# A minibinder against a HicB antitoxin

The target is a HicB family antitoxin from a type II toxin-antitoxin system of *Paracraurococcus ruber*. The binding site combines largely hydrophobic strands, a neighboring helix and loops bearing charged residues.

Target sequence: MRTFERTYLYPLDVVVGPDVIIITCPDIPEMVACGGDDLAASVHAADDVLVSVLSGYVEGGRAIPVPSPAVGRPIARLPTQMVAKLLLHDVMLIDGVSDQRLAALLGVDRDTVRHLRAPMHSSTVGAIGEAFRAIGLRLVIAAHSVAATEDTAD

Starting minibinder, 70 residues: RLTLKQAKRVVATLAKNNNVKMTDEEVEEQAKIIAESSKGYYFSLSGLLEDASPEQRERIKKFIEKLKSQ

This is the structural model for those sequences.
Amino acid sequence: MRTFERTYLYPLDVVVGPDVIIITCPDIPEMVACGGDDLAASVHAADDVLVSVLSGYVEGGRAIPVPSPAVGRPIARLPTQMVAKLLLHDVMLIDGVSDQRLAALLGVDRDTVRHLRAPMHSSTVGAIGEAFRAIGLRLVIAAHSVAATEDTAD
Amino acid sequence: RLTLKQAKRVVATLAKNNNVKMTDEEVEEQAKIIAESSKGYYFSLSGLLEDASPEQRERIKKFIEKLKSQ
């Protein structure tokens, strides 16, 4: 039985300076979020920056960076639907499944597949699940504590 | 909009976190580009490319490549 698992749990490095809060991600060096003095708002904004950066990886046809172990750092929060689409993207890259091939397997046009794959476009869980089925996979959902993930992410 | 001082802290932090050695002059040069290109506090370096001039875009791309070369 073949399985493909990615958690997409990205740790954030938070630096609280005298005049700026700087949040970076070790796995995505080009990401930075910074704010003045509101740590909670700055961390929340970092989630939105990460969503935008990872969407760019999907659009560019690039593999999604593999997260480092958290080691006590906060974990960026990605929308659950986006995580499913990131997994679909990485599986399609590994298996060499093009948008055209997926469209043919699903019986839909290419624009429908582009929207299904777009991380910031809303799609139903059912549509995402059918995409996995079309490429020979069954989407299985699990929930893990962050602490357990930290222990096993090495 | 980031001040130059804030942008210098951002560049220094990114360099330190990614083990990139930069002189003070290099930090200031990159910081000026970031301060001029950013529209606010919350951004990615690759996101700045949309609004950057062609010269700024090349310098931002080179900085990104330095950060990733670890």

The binder's first helix lies across target Asp19, Ile22 and Thr24. Binder residues 41, 43 and 45 form backbone hydrogen bonds with target Cys34, Val32 and Glu30, respectively, while the C-terminal helix meets target Pro29 and Glu30.

All structures and binding effects here are computed, not measured, and may be mistaken. Each mutant is built from and compared with the baseline, the best binder so far.

## The strand edge and its flanking helices

Problem: What do Leu2→Asn, Lys5→Leu, Leu45→Phe and Lys68→Leu do together?

Solution: They are predicted to destabilize the complex greatly. The baseline uses Leu2 against target Cys34, and Leu45 and Lys68 against target Glu30. The mutant cannot be placed reliably, so the cause stays open.

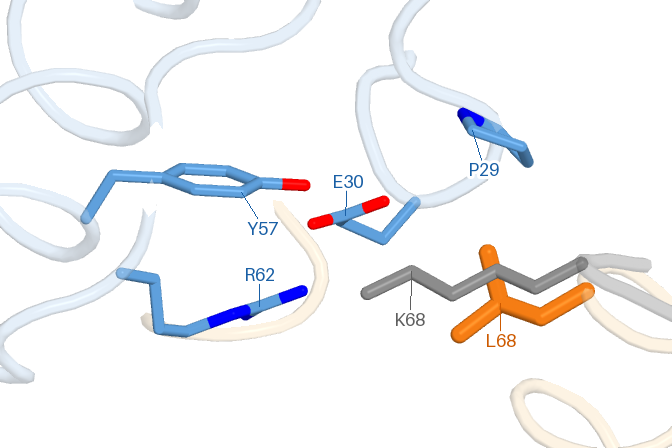
Lys68→Leu, with the old side chain gray, the new one orange, and target Pro29, Glu30, Tyr57 and Arg62 blue. Dashes in these pictures mark polar contacts in a single prediction; a bond that most other predictions lack is treated as absent in the text.

Problem: How does the binder fare with Asn17→Lys and Tyr42→Ala?

Solution: The pair is predicted to stabilize the complex and becomes the baseline. Binder residue 17 trades a hydrogen bond to target Thr24 for packing against target Asp13. Ala42 keeps target Ala33 and Ala45 but gives up Cys34, Gly35 and Ser42. Complementary charge or an easier fit could be responsible.

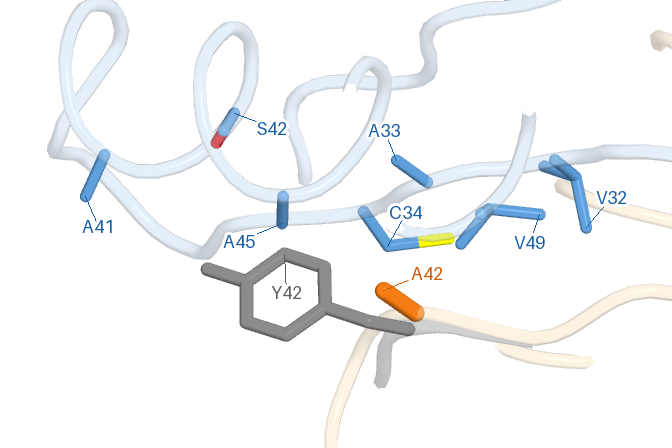
Tyr42→Ala beside target Ala33, Cys34, Ser42 and Ala45.

Problem: What follows from Val10→Phe alone?

Solution: Strong destabilization is predicted. Val10 rests against target Ile22 and Val32, whereas the mutant has no dependable pose. An aromatic ring probably needs more room than this hydrophobic patch offers.

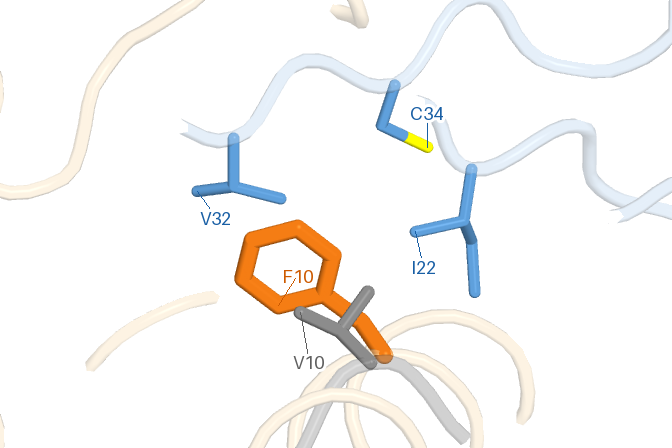
Val10→Phe with target Ile22, Val32 and Cys34.

Problem: Does Tyr41→Leu make a difference?

Solution: Predicted stability is about the same, and the baseline stays. Both residues touch target Cys34 and hydrogen-bond to it backbone to backbone, which requires no aromatic ring.

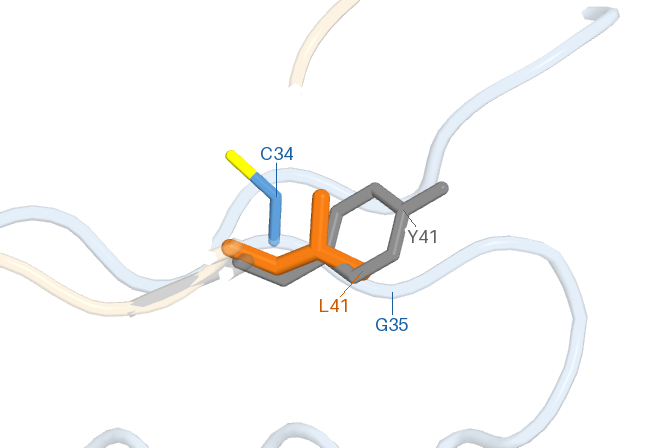
Tyr41→Leu next to target Cys34 and Gly35.

Problem: What if Tyr41→Leu comes with Arg9→Gln, Leu14→Met and Lys62→Ala?

Solution: This mutant is predicted to stabilize the complex, and all four substitutions carry forward. Gln9 replaces a salt bridge to target Asp19 with a hydrogen bond, while binder Lys5 takes up a bridge there. Flexible Met14 reaches target Glu30 and Val32 instead of Thr24. Leu41 was neutral alone and binder residue 62 makes no lasting contact, so the first helix is the likelier source of the gain.

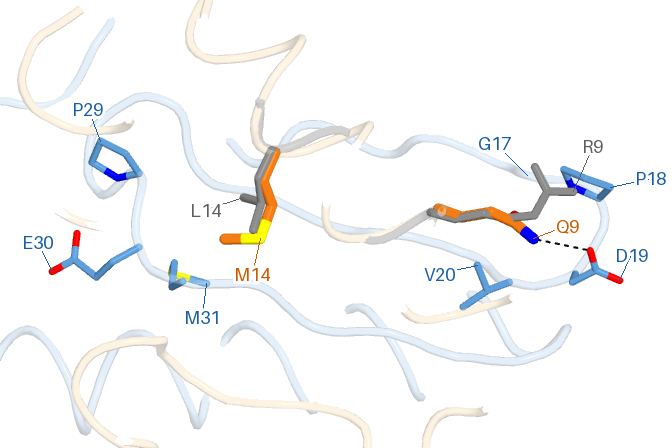
Arg9→Gln and Leu14→Met with target Pro18, Asp19, Val20 and Glu30.

Problem: Where do Lys5→Leu, Leu41→Phe, Ala42→Tyr and Lys68→Ile lead?

Solution: They are predicted to destabilize the complex. Replacing the lysines removes salt bridges to target Asp19 and Glu30. Tyr42 touches target Cys34 instead of Ala33, and binder Phe43 loses its backbone bond to target Val32, perhaps because the added rings disturb strand pairing.

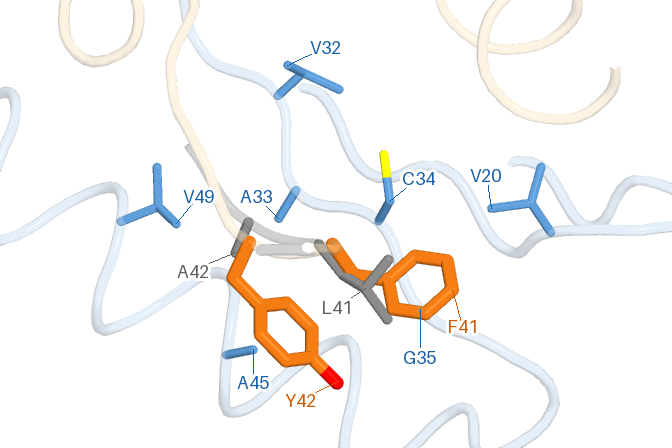
Ala42→Tyr and Leu41→Phe near target Ala33, Cys34, Gly35 and Ala45.

Problem: How about Leu2→Ile, Gln6→Tyr, Ala42→Leu and Leu45→Phe?

Solution: The prediction is a much less stable complex. Ile2 leaves target Cys34, and Tyr6 exchanges a hydrogen bond to target Asp19 for contact with target Val20. Backbone bonds to target Glu30 and Cys34 both vanish, suggesting that the pairing loosens at each end.

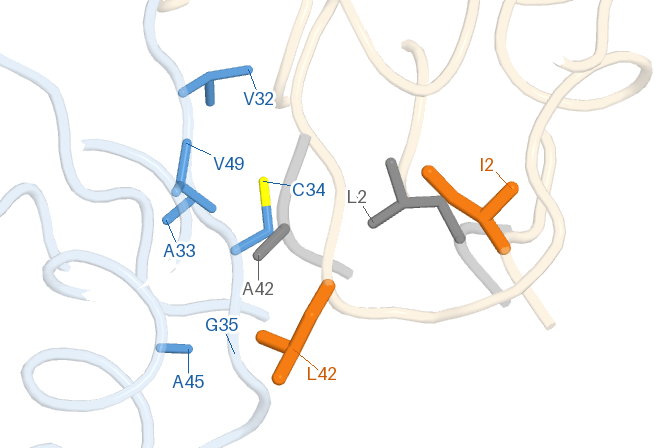
Ala42→Leu and Leu2→Ile with target Ala33, Cys34 and Ala45.

## The acidic loops and the strands between them

Problem: What does Ser46→Arg do?

Solution: It leaves predicted stability essentially unchanged and is not kept. Ser46 only grazes target Glu30. Arginine comes near the positive target Arg62, apparently at little net cost.

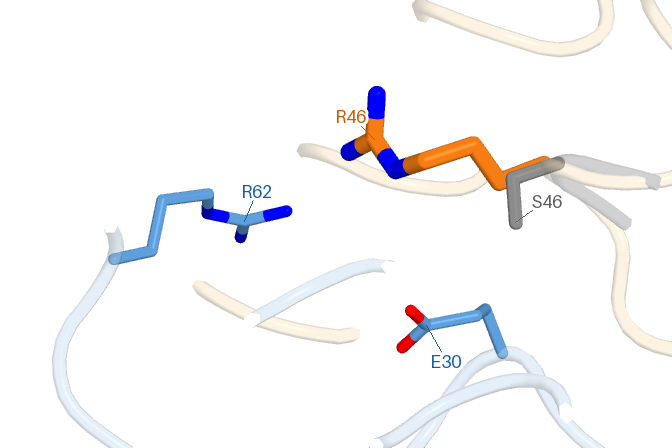
Ser46→Arg near target Glu30 and Arg62.

Problem: What comes of Thr13→Val, which swaps a hydroxyl for a methyl?

Solution: It is predicted to destabilize the complex. Either side chain lies against target Val15 and Ile22, so local contacts do not explain this. Farther away, binder Ala42 loses target Ala33, and binder Ser44 loses target Glu30 and Met31.

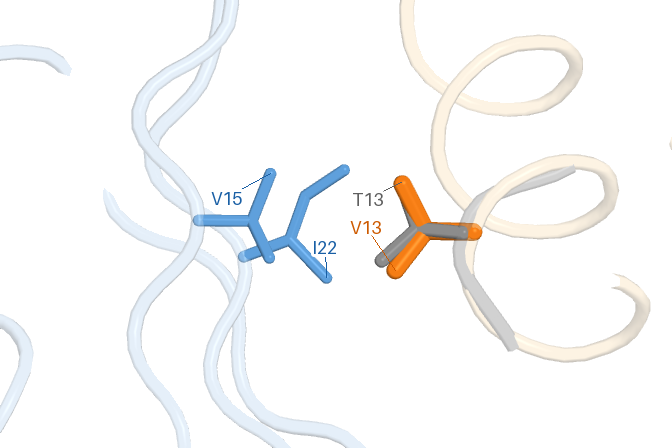
Thr13→Val against target Val15 and Ile22.

Problem: How does the complex respond to Phe43→Lys and Leu45→Lys?

Solution: Severe destabilization is predicted, with no trustworthy pose. Phe43 had covered target Val32, and Leu45 had leaned on target Glu30. Even with that acid nearby, putting charges in place of hydrophobic packing is probably costly.

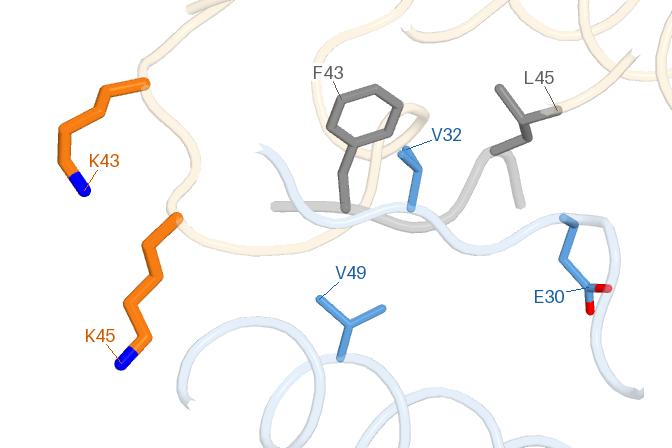
Phe43→Lys and Leu45→Lys, overlaid on the baseline pose, with target Glu30, Val32 and Val49.

Problem: What results from Lys5→Phe, Leu41→Asn, Leu45→Val and Leu67→Phe?

Solution: Together they are predicted to destabilize the complex sharply. Phe5 still touches target Asp19 but cannot form a salt bridge. Asn41 and Val45 lack the backbone bonds to target Cys34 and Glu30, and Phe67 no longer holds target Pro29.

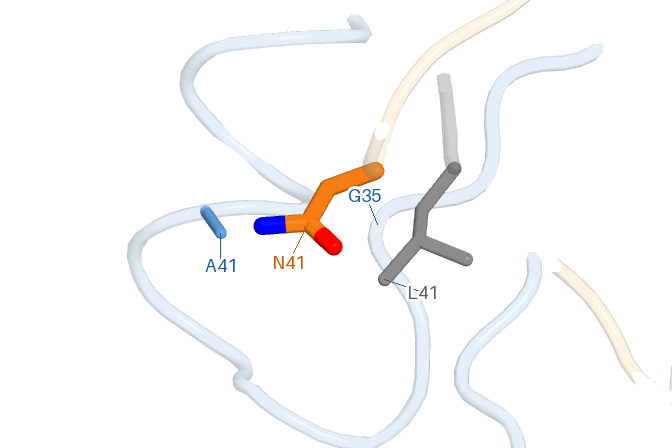
Leu41→Asn, with the old binder overlaid on the new pose, near target Gly35 and Ala41.

Problem: Which way does the charge reversal Lys68→Glu go?

Solution: It is predicted to stabilize the complex and joins the baseline. Lys68 formed a salt bridge with target Glu30 but sat near target Arg62. Glu68 escapes that repulsion yet faces a like charge in Glu30, so local charges give no clear explanation. The benefit may lie elsewhere: binder Lys17 gains a salt bridge to target Asp13, Asn18 meets target Pro29, and Leu45 adds a hydrogen bond to target Glu30.

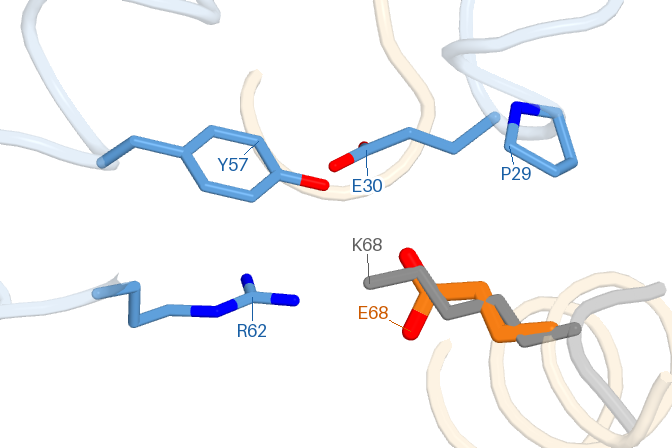
Lys68→Glu among target Pro29, Glu30, Tyr57 and Arg62.

Problem: What should we expect of Lys5→Arg, Leu41→Val, Phe43→Tyr and Leu45→Asp?

Solution: The complex is predicted to be far less stable, and no reliable pose emerges. All three residues pairing with target Cys34, Val32 and Glu30 change at once. Aspartate beside Glu30 is a plausible liability, though not tested alone.

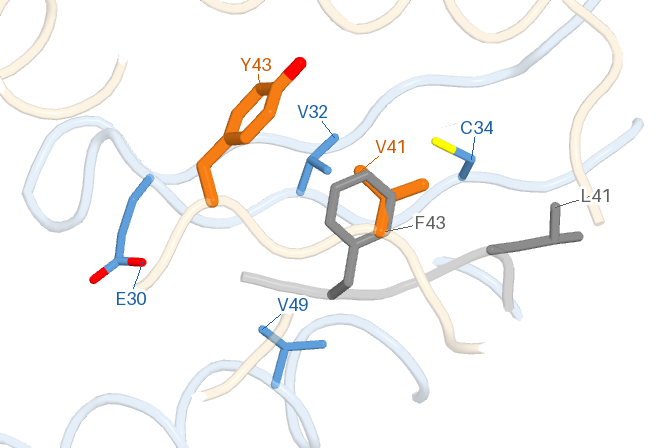
Phe43→Tyr and Leu41→Val, overlaid on the baseline pose, with target Val32 and Cys34.

Problem: What is the effect of Gln9→His?

Solution: Histidine is predicted to destabilize the complex. It keeps target Pro18 and Val20 but loses both packing and hydrogen bonding with Asp19. Its ring may be less able than a flexible side chain to reach the carboxylate.

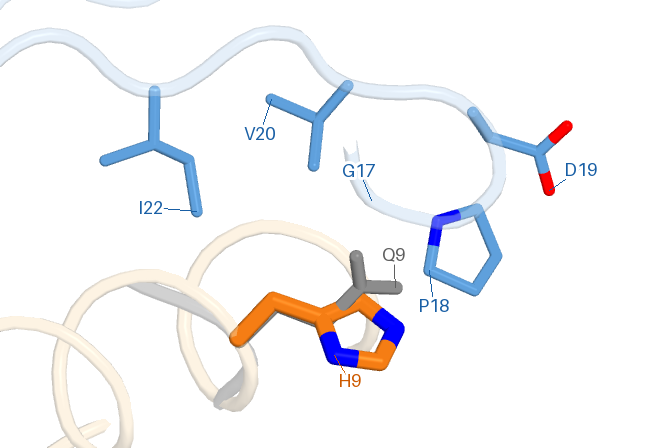
Gln9→His beside target Pro18, Asp19 and Val20.

Problem: And Lys5→Ser with Lys8→Arg?

Solution: Predicted stability falls. Ser5 offers target Asp19 a hydrogen bond in place of a salt bridge, while binder residue 8 has no steady contact in either form. Losing the charge pair is the likelier cause.

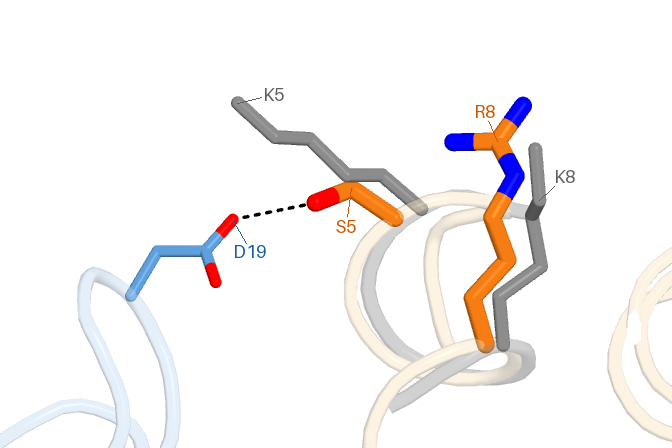
Lys5→Ser and Lys8→Arg with target Asp19.

## The hydrophobic center and its rim

Problem: How do the hydrophobic exchanges Val10→Ile, Leu41→Val, Phe43→Trp and Ile64→Leu turn out?

Solution: They are predicted to destabilize the complex heavily. Ile10 shifts from target Val32 to Cys34, and Val41 and Trp43 lose the backbone bonds to those residues. Shape seems to matter here as well as hydrophobicity.

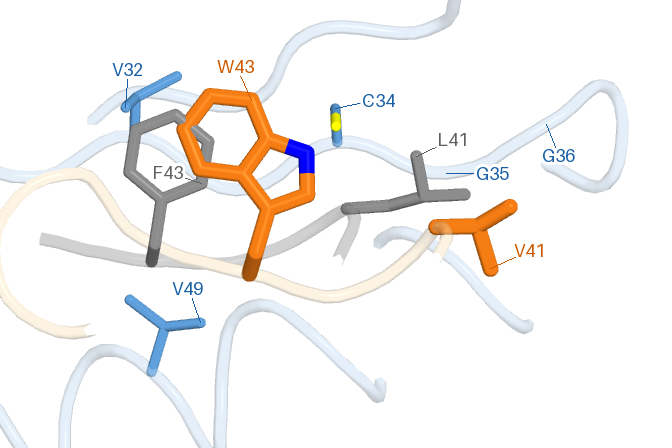
Phe43→Trp and Leu41→Val near target Val32, Cys34 and Gly35.

Problem: What happens when Ser46→Arg is paired with Ser37→Leu?

Solution: Predicted stability holds roughly level, so neither is kept. Binder residue 37 stays clear of the target. Arg46 replaces a hydrogen bond to target Glu30 with a salt bridge, but repulsion from target Arg62 may cancel the benefit.

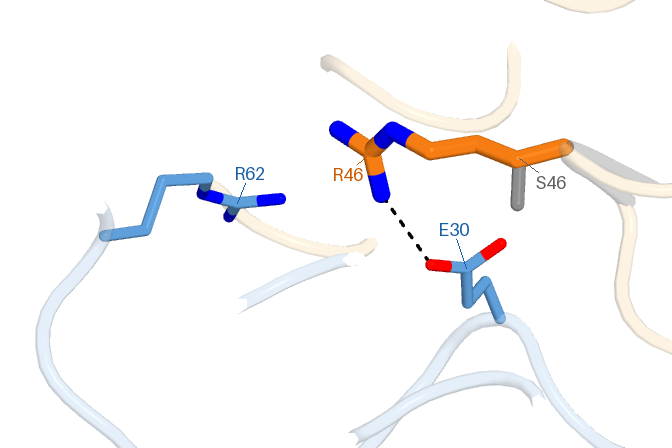
Ser46→Arg with target Glu30 and Arg62.

Problem: What do Lys17→Phe, Asn18→Gln, Leu45→Phe and Glu68→Asp bring?

Solution: A large destabilization is predicted. Phe17 touches target Asp13 and Val15 but forfeits the salt bridge. Gln18 retains target Pro29, and Phe45 retains the bonds to target Glu30, so contacts only partly account for the drop.

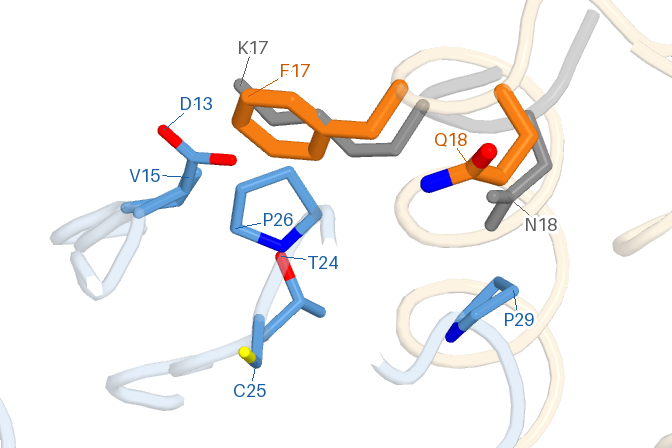
Lys17→Phe and Asn18→Gln near target Asp13, Val15 and Pro29.

Problem: How does a mutant with Gln9→Trp, Lys17→Leu, Asn18→Phe and Phe43→Ile compare?

Solution: It is predicted to destabilize the complex greatly and has no credible pose. It removes polar partners of target Asp19 and Asp13 along with the ring over target Val32, any of which could matter.

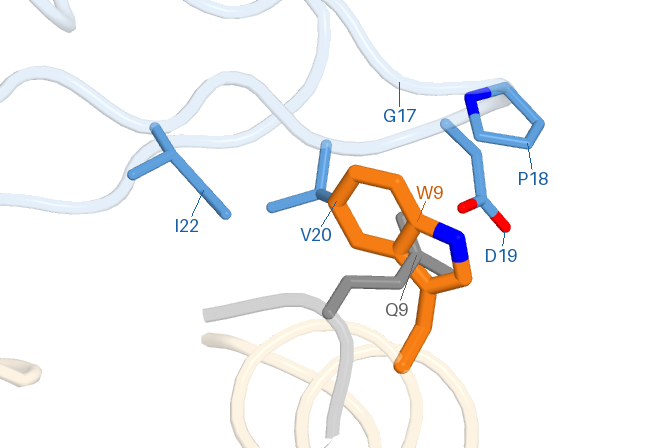
Gln9→Trp beside target Pro18, Asp19 and Val20.

## The whole interface

The best design carries Arg9→Gln, Leu14→Met, Asn17→Lys, Tyr41→Leu, Tyr42→Ala, Lys62→Ala and Lys68→Glu. Its interface is modelled with confidence, and the complex is predicted to be far more stable than at the start.

Final sequence: RLTLKQAKQVVATMAKKNNVKMTDEEVEEQAKIIAESSKGLAFSLSGLLEDASPEQRERIKAFIEKLESQ

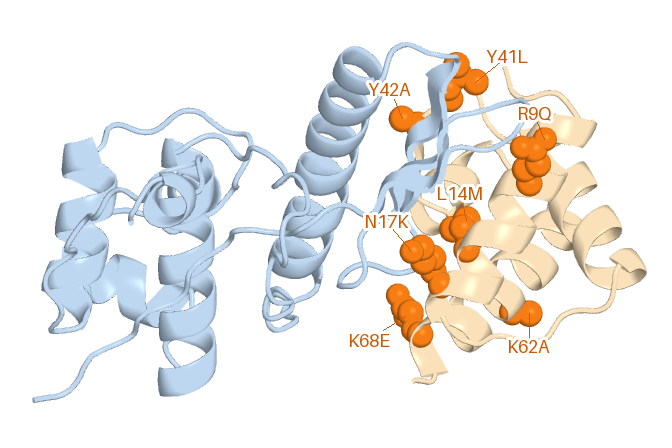
The final complex, with the target pale blue, the binder pale orange and side chains that differ from the start as orange spheres.

The predictions favor a binder whose residues 41, 43 and 45 pair with the backbone of target Cys34, Val32 and Glu30. Leucine or tyrosine serves at 41, and small alanine suits 42. Phe43 and Leu45 are best retained: every mutant replacing either fares far worse, although neither is changed alone.

On the binder's first helix, they favor compact Val10 and Thr13 against target Ile22, with Met14 reaching target Val32. The target's acids take polar partners, Lys5 and Gln9 for Asp19, and Lys17 for Asp13. At binder position 68, glutamate is preferred to lysine, while arginine at 46 offers no net gain near target Glu30 and Arg62.

The changes to avoid, by these predictions, are an aromatic ring at binder position 10, charges at 43 or 45, removal of the aspartates' partners, and combinations that break the backbone pairing.